The target is a DUF1659 domain-containing protein from Sporomusaceae: MAVSKAVESSKMVLRVQTGLDAAGKAVYKNVSLSGLNPAAADADVYDAATALGGLQKDTVASVLRVDQGHLTNA

The starting antibody Fv, numbered sequentially along each chain: VH: QVQLKQSGPGLVQPSQSLSITCTVSGFSLSSNYDHWVRQSPGKGLEWLGVIFTKGASLYNTPFTSRLSINKDNSKSQVFFKMNSLQSNDTAIYYCARGSANEKFTLQYWGQGTLVTVSA VL: DILLTQSPVILSVSPGERVSFSCRASQSINSIAHWYQQRTNGSPRLLIKYGSESVSGIPSRFSGSGSGTDFTLSINSVESEDIADYYCQQLYNLPLTFGAGTKLELK

Here is the predicted structure of the unmutated complex.
Amino acid sequence: MAVSKAVESSKMVLRVQTGLDAAGKAVYKNVSLSGLNPAAADADVYDAATALGGLQKDTVASVLRVDQGHLTNA
Amino acid sequence: QVQLKQSGPGLVQPSQSLSITCTVSGFSLSSNYDHWVRQSPGKGLEWLGVIFTKGASLYNTPFTSRLSINKDNSKSQVFFKMNSLQSNDTAIYYCARGSANEKFTLQYWGQGTLVTVSA
Amino acid sequence: DILLTQSPVILSVSPGERVSFSCRASQSINSIAHWYQQRTNGSPRLLIKYGSESVSGIPSRFSGSGSGTDFTLSINSVESEDIADYYCQQLYNLPLTFGAGTKLELK
């Protein structure tokens, strides 16, 4: 194969519920954490995200992983 | 009784790599997180990153391009590697870890490794 | 990043006196701040958790208070073994950050 992808950076984005609004609907914020090692397995990333949400006692509603890579033809 | 023992002091030439091993005893490596912190005269105490129980790691933004933290749970060892050192990377480097219930509270610290980057 | 500003830079006190260390955060961190002691040639030693919680093995003369942006560490009767640098740390957000420290010296 001549074309390959080199993942150069990874980050995780946690959507955490921080409370309820006046109407009783969930209020969320996104916590973006750059500097994730690109080789991390998705299951490990998910577990780490859950632990990070627990730091402030917030419920993690979703976990997004973003990988950015270079495509090369060698 | 938890102990963190780091590899010894190092002299590093500019642009070379630093490697430090932290050996953990009295506590399961797979049950907690391991952090790295350095201390320098210019910037004081500076958190570098964390490795989670299953090997995922998260680095402080300035270090993402040159820092690698890995571990071997079966050997109770955490490995710190930082590339492309410059003179302002001269510091004491610590491994640290939390307790089972407070994984981000740095309760246990290694003895520190003095790393000097020659001019 | 959350900036922690410690004051004063140096505290000079006599044995037996009460001393207080100040730490101010650049934003509210609720009560999610820790205090550490570091003696000459030693590693940091956790003294107080979450603004005011005691840590097993730490003498009762150490106490903490505060929330929001302003935190205080107190030693109610300073002993000679308390000569050290003292650091506050926040763990409200990553990256974890530390203050620049306050040096405690006798006389």

All structures and effects described here come from computation, and none was measured in an experiment.

Heavy L58, in CDR-H2, rests against target L33 and L36. What does the mutation heavy L58D do?

It is predicted to destabilize the complex severely, so the starting design remains the current lead. No reliable binding pose emerges, probably because burying a carboxylate between leucines costs it its water and offers nothing in return.

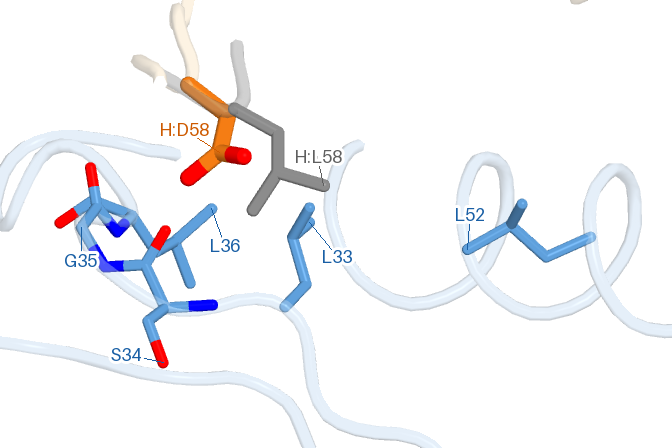
Heavy L58D near target L33 and L36, with the old side chain gray, the new one orange and the target blue. In every panel, a dashed line is a polar contact in that particular model; a bond that most other predictions lack is treated as absent in the text.

Heavy A56 touches target A40 and D44, heavy S57 hydrogen-bonds to target N37, and light Y92 lies against target Q56, bonding to it through its backbone. How does a candidate with heavy A56L, heavy S57H and light Y92L fare?

Strong destabilization is predicted, and it is dropped. The antibody cannot be placed with confidence. Larger side chains may crowd CDR-H2, though the lost light-chain ring could also matter.

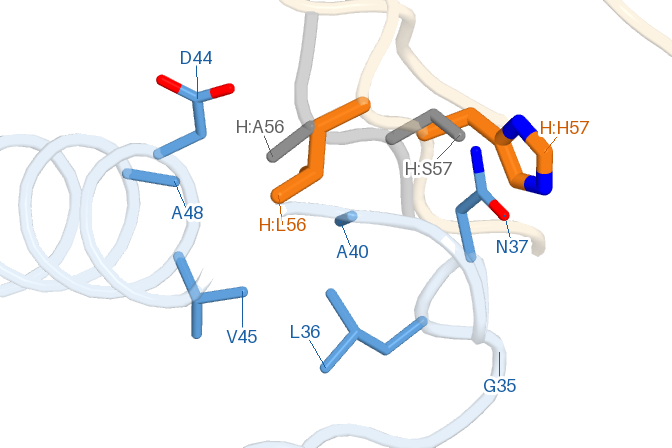
Heavy A56L and S57H beside target N37, A40 and D44.

What if heavy S57A removes the hydroxyl next to target N37, while heavy L58M replaces the leucine on target L33 and L36?

The pair is predicted to stabilize the complex and becomes the current lead. Heavy A57 loses the side-chain hydrogen bond but keeps its backbone bonds to target N37, and heavy M58 reaches target M12 as well as both leucines. Light N93 loses its bond to target Q56. Flexible methionine may fit the hydrophobic patch better, but neither mutation is tested alone.

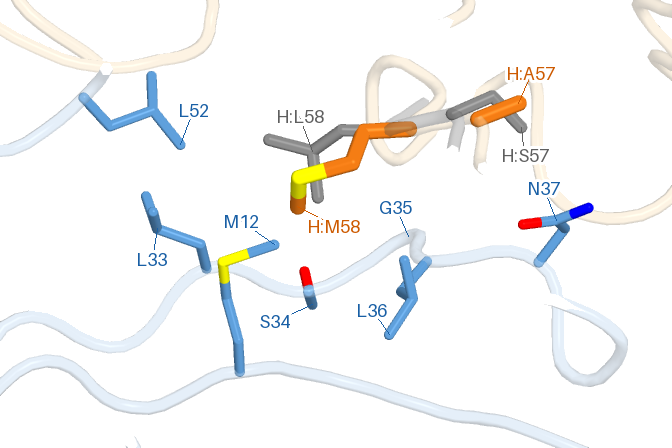
Heavy L58M and S57A with target M12, L33, L36 and N37.

Heavy Y33 leans on target A51, heavy A56 on target D44, and heavy A57 on target N37. What follows from heavy Y33L, A56V and A57S?

This candidate is predicted to destabilize the complex greatly. Heavy V56 adds target A40, and the side-chain bonds of heavy S57 and light N93 return. However, heavy L33 makes no lasting contact, and heavy F104 also loses target A51. Uncovering that helix residue is a plausible cost.

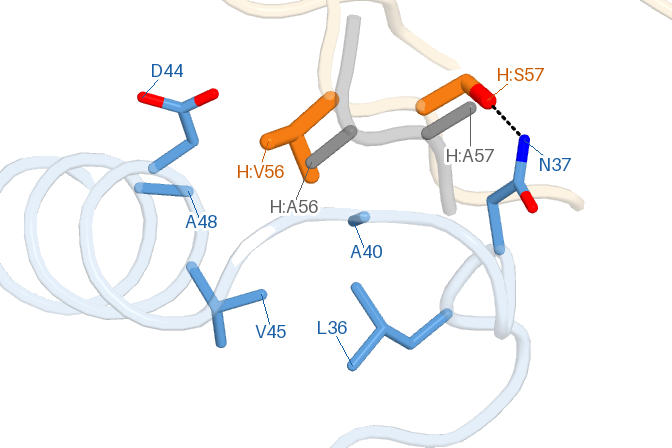
Heavy A56V and A57S near target N37, A40 and D44.

Heavy K54 meets target D44, heavy A57 bonds to target N37, and light I32 grazes target L55 and Q56. Where do heavy K54N, heavy A57T and light I32E take the design?

They are predicted to destabilize the complex sharply, and the lead stands. With no dependable pose, there are no contacts to explain why.

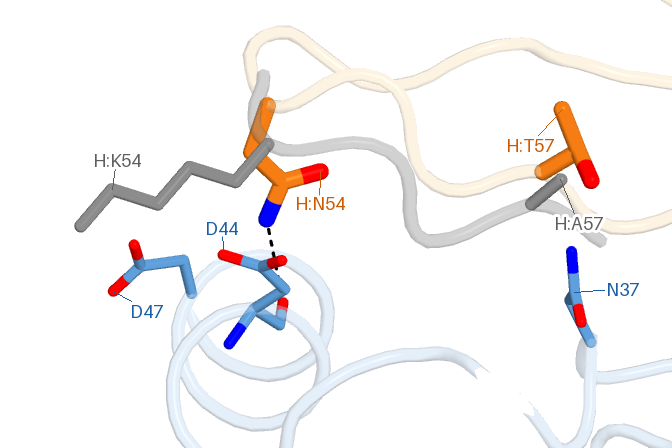
Heavy K54N and A57T with target N37, D44 and D47.

Heavy F104, in CDR-H3, covers target A51, L52 and L55. What happens when heavy F104W joins heavy A57S, beside target N37, and light I32N, near target L55?

The prediction is a less stable complex. Light N32 bonds to the backbone of target L55, but heavy W104 no longer covers that leucine, and heavy S57 keeps only the backbone-to-backbone bond with target N37. The lost packing may outweigh the new bond.

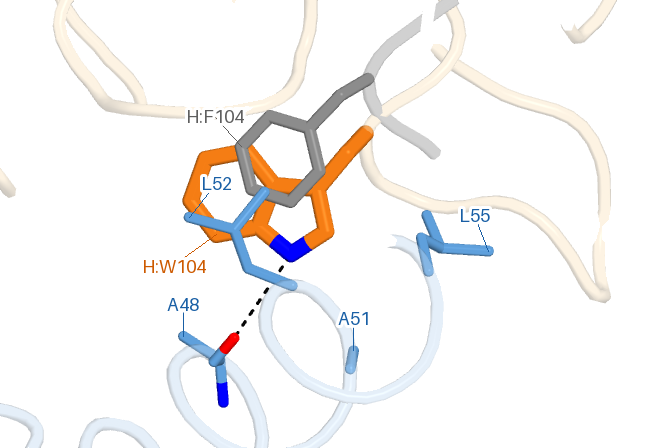
Heavy F104W against target A51, L52 and L55.

In CDR-L3, light L91 skims target L55, light Y92 lies on target Q56, and light L94 touches target L52. What is the effect of light L91A, Y92N and L94W?

Together they are predicted to destabilize the complex. Light W94 adds target L33, but light N92 retains only the backbone bond to target Q56, and heavy F104 slips off target A51. Reduced aromatic packing at those two sites is a possible cause.

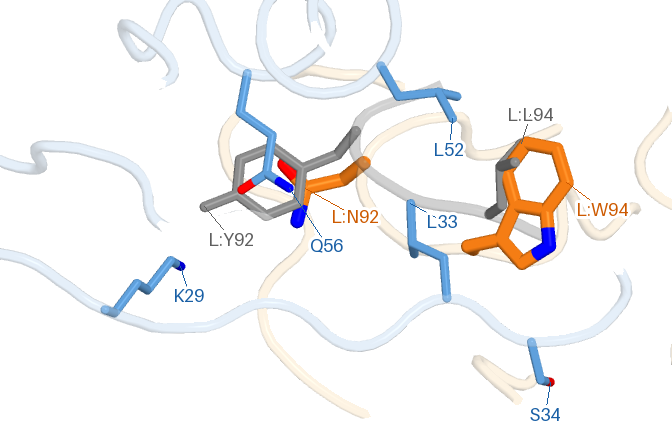
Light L94W and Y92N near target L33, L52 and Q56.

Heavy Y59 pairs with the backbone of target G35 and touches target N37, while heavy F104 and light L94 share target L52. How do heavy Y59H, heavy F104L and light L94T compare with the current lead?

Destabilization is predicted. Heavy H59 keeps the backbone pairing, and heavy M58 gains target S34. Yet packing on target N37 fades, heavy L104 misses target A51, and light T94 only brushes target L33 and S34. The smaller side chains seem to fill the interface less well.

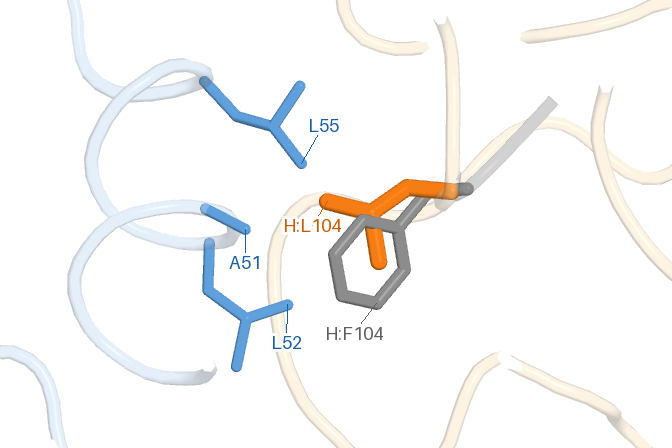
Heavy F104L with target A51, L52 and L55.

Consider heavy A56V, light L91R and light Y92P, whose original residues adjoin target D44, L55 and Q56, respectively. Which way does stability move?

The candidate is predicted to destabilize the complex markedly. Heavy V56 adds target A40 and light R91 presses on target L55, while light P92 keeps the backbone bond to target Q56 without the packing. A charge against leucine, or proline in place of an aromatic ring, could be responsible.

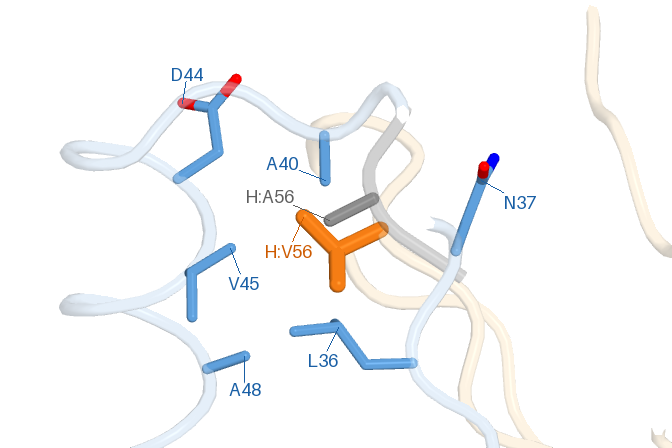
Heavy A56V beside target A40 and D44.

What comes of pairing heavy K54N, at the contact with target D44, and heavy F104V, at the ring spanning target A51, L52 and L55?

A large destabilization is predicted, leaving the lead unchanged. No trustworthy pose is found. Valine may be too short to cover the helix face, although its effect cannot be separated from the asparagine's.

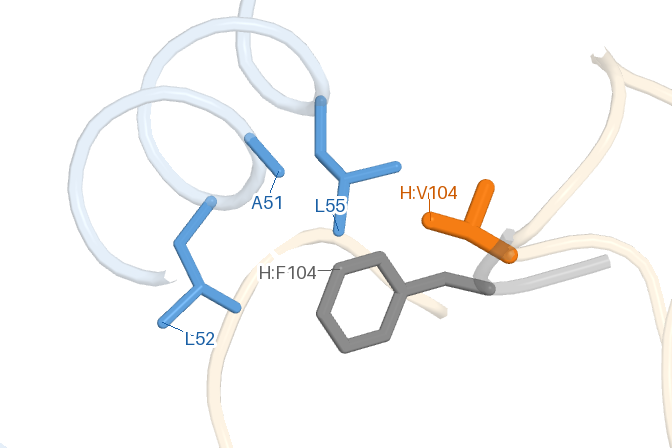
Heavy F104V, overlaid on the earlier design's pose, with target A51, L52 and L55.

Light L96, in CDR-L3, has no consistent contact with the target. What does light L96F do?

This mutation is predicted to stabilize the complex and is carried into the current lead. Light F96 reaches target L55, and light L94 now touches target L33. The larger ring probably fills space that leucine leaves open, burying more hydrophobic surface.

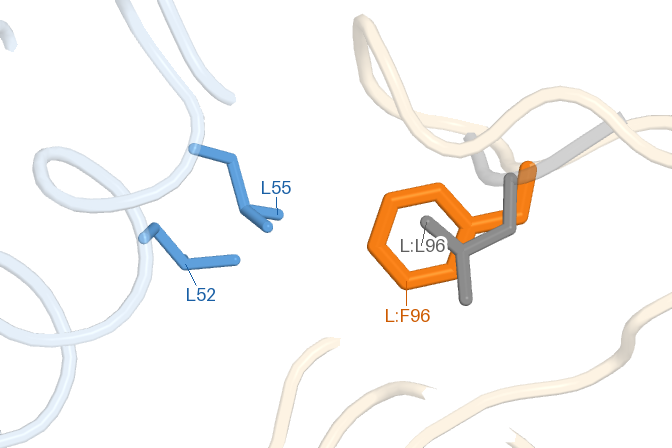
Light L96F near target L52 and L55.

In this lead, heavy K54 touches target D44 and forms a salt bridge with target D47, while light I32 and L91 just reach target L55. What about heavy K54G, light I32R and light L91N?

The trio is predicted to stabilize the complex and takes over as the current lead. Light R32 lies along target L55 and hydrogen-bonds to its backbone, whereas heavy G54 and light N91 make only glancing contacts. Light N93 regains target Q56, and light L94 releases target L33. Arginine's long stem and polar tip may repay the lost salt bridge, and glycine may relax CDR-H2, but their shares are unknown.

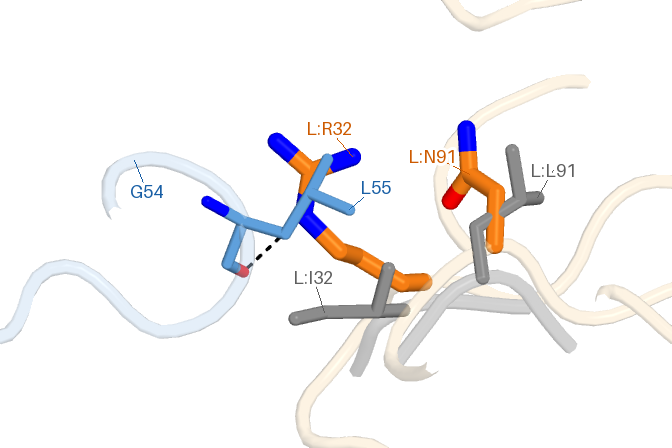
Light I32R and L91N beside target G54 and L55.

Heavy F104 still spans target A51, L52 and L55, and light N91 sits at the edge of target L55. How does the complex respond to heavy F104Y and light N91S?

These mutations are predicted to destabilize it. Heavy Y104 bonds to the backbone of target A51 but leaves target L52. Light R32 stops packing against target L55 and sits near the like charge of target K57, and heavy G55 loses a backbone bond to target N37. Accommodating the hydroxyl may shift the interface.

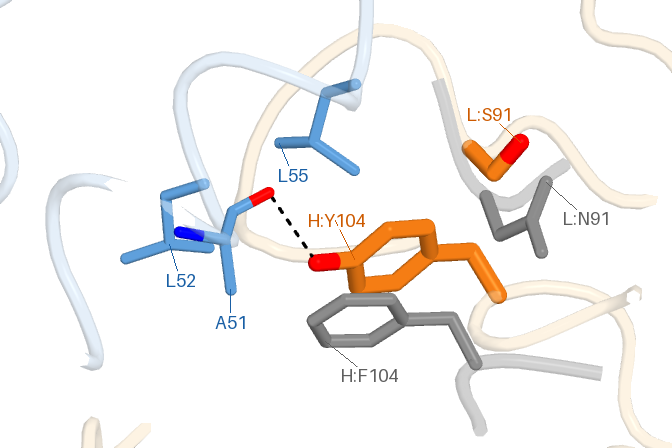
Heavy F104Y and light N91S with target A51, L52 and L55.

Heavy Y33 and F104 both contact target A51, and light Y92 holds target Q56. What results from heavy Y33W, heavy F104Y and light Y92V?

The complex is predicted to be much less stable. Heavy W33 adds target L52, but heavy Y104 again gives up that leucine while bonding to target A51, and light V92 loses both bond and packing at target Q56. That loss may compound the tyrosine's apparent poor fit.

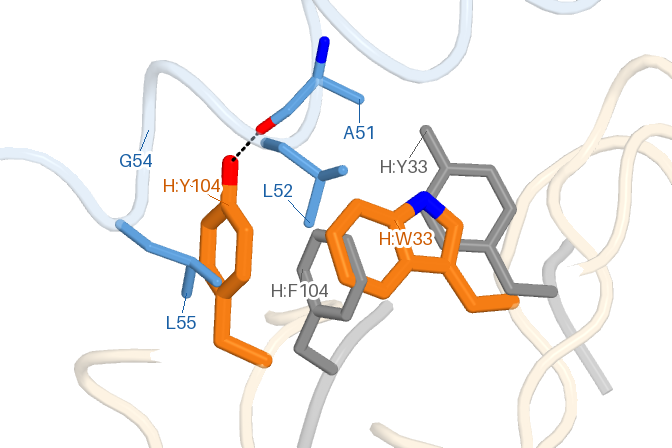
Heavy F104Y and Y33W near target A51, L52, G54 and L55.

Heavy F52 rests on target A48 and L52, heavy F104 on the same helix, and light Y92 on target Q56. What do heavy F52M, heavy F104A and light Y92L bring?

They are predicted to destabilize the complex severely, and no credible pose remains. Removing three aromatic rings probably strips away too much packing.

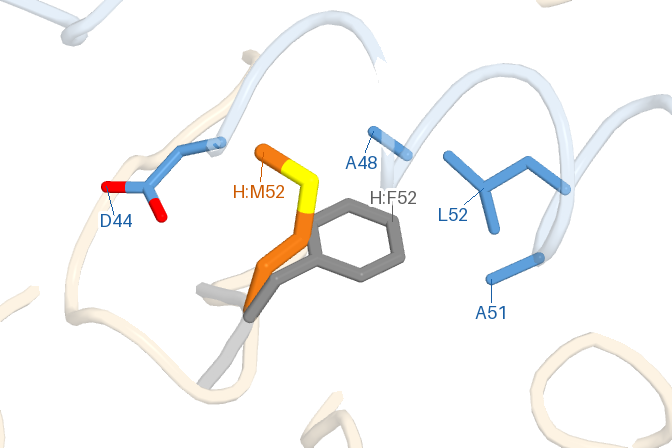
Heavy F52M beside target A48, A51 and L52.

Heavy Y33 contacts target A51, and light Y92 contacts target Q56. What changes with heavy Y33F and light Y92F?

Predicted stability is about the same, so the current lead is retained. Both phenylalanines keep the tyrosines' contacts, suggesting that the hydroxyls contribute little.

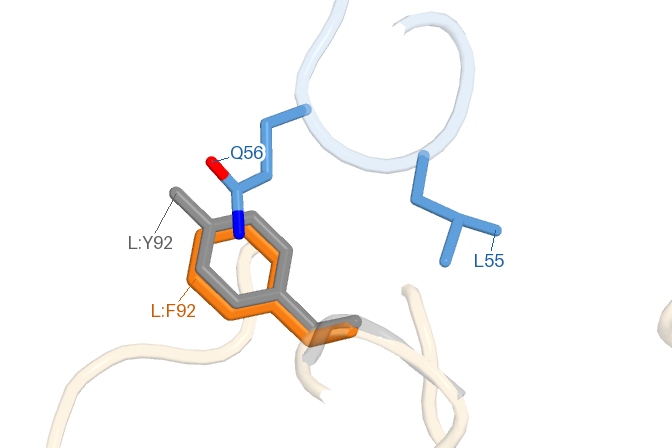
Light Y92F with target L55 and Q56.

The best design carries heavy K54G, S57A and L58M with light I32R, L91N and L96F, and is predicted to form a far more stable complex than the start, with a confidently modelled interface: VH: QVQLKQSGPGLVQPSQSLSITCTVSGFSLSSNYDHWVRQSPGKGLEWLGVIFTGGAAMYNTPFTSRLSINKDNSKSQVFFKMNSLQSNDTAIYYCARGSANEKFTLQYWGQGTLVTVSA VL: DILLTQSPVILSVSPGERVSFSCRASQSINSRAHWYQQRTNGSPRLLIKYGSESVSGIPSRFSGSGSGTDFTLSINSVESEDIADYYCQQNYNLPFTFGAGTKLELK

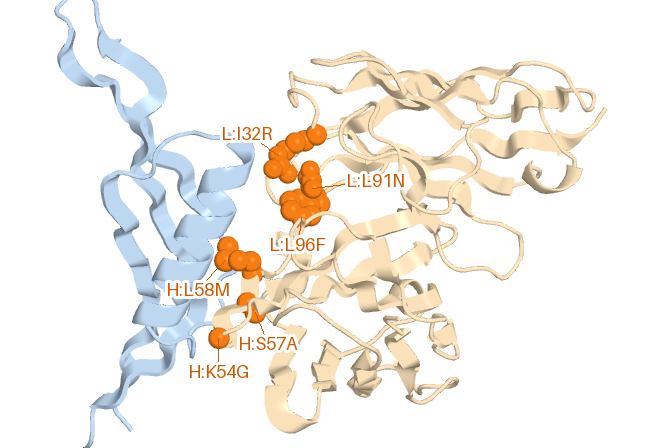
The final complex, with the target pale blue, the antibody pale orange and the mutated side chains as orange spheres.

The predictions favor a binder that covers the target's helical face at A48, A51, L52 and L55 with aromatic rings: phenylalanine at heavy 52, heavy 104 and light 96, and tyrosine or phenylalanine at heavy 33. Either ring also suits light 92, against target Q56. Light R32 adds a bond to the backbone of target L55, though only light F96 shows its benefit in isolation.

In CDR-H2, they favor backbone pairing from heavy 57 and 59 to target N37 and G35, with a small residue at heavy 57 and a hydrophobic one, such as methionine, at heavy 58. The clearest thing to avoid is aspartate at heavy 58. Every candidate that replaces heavy F104, enlarges heavy A56 or removes the aromatic ring at light 92 is also predicted to destabilize the complex, although each carries other mutations too.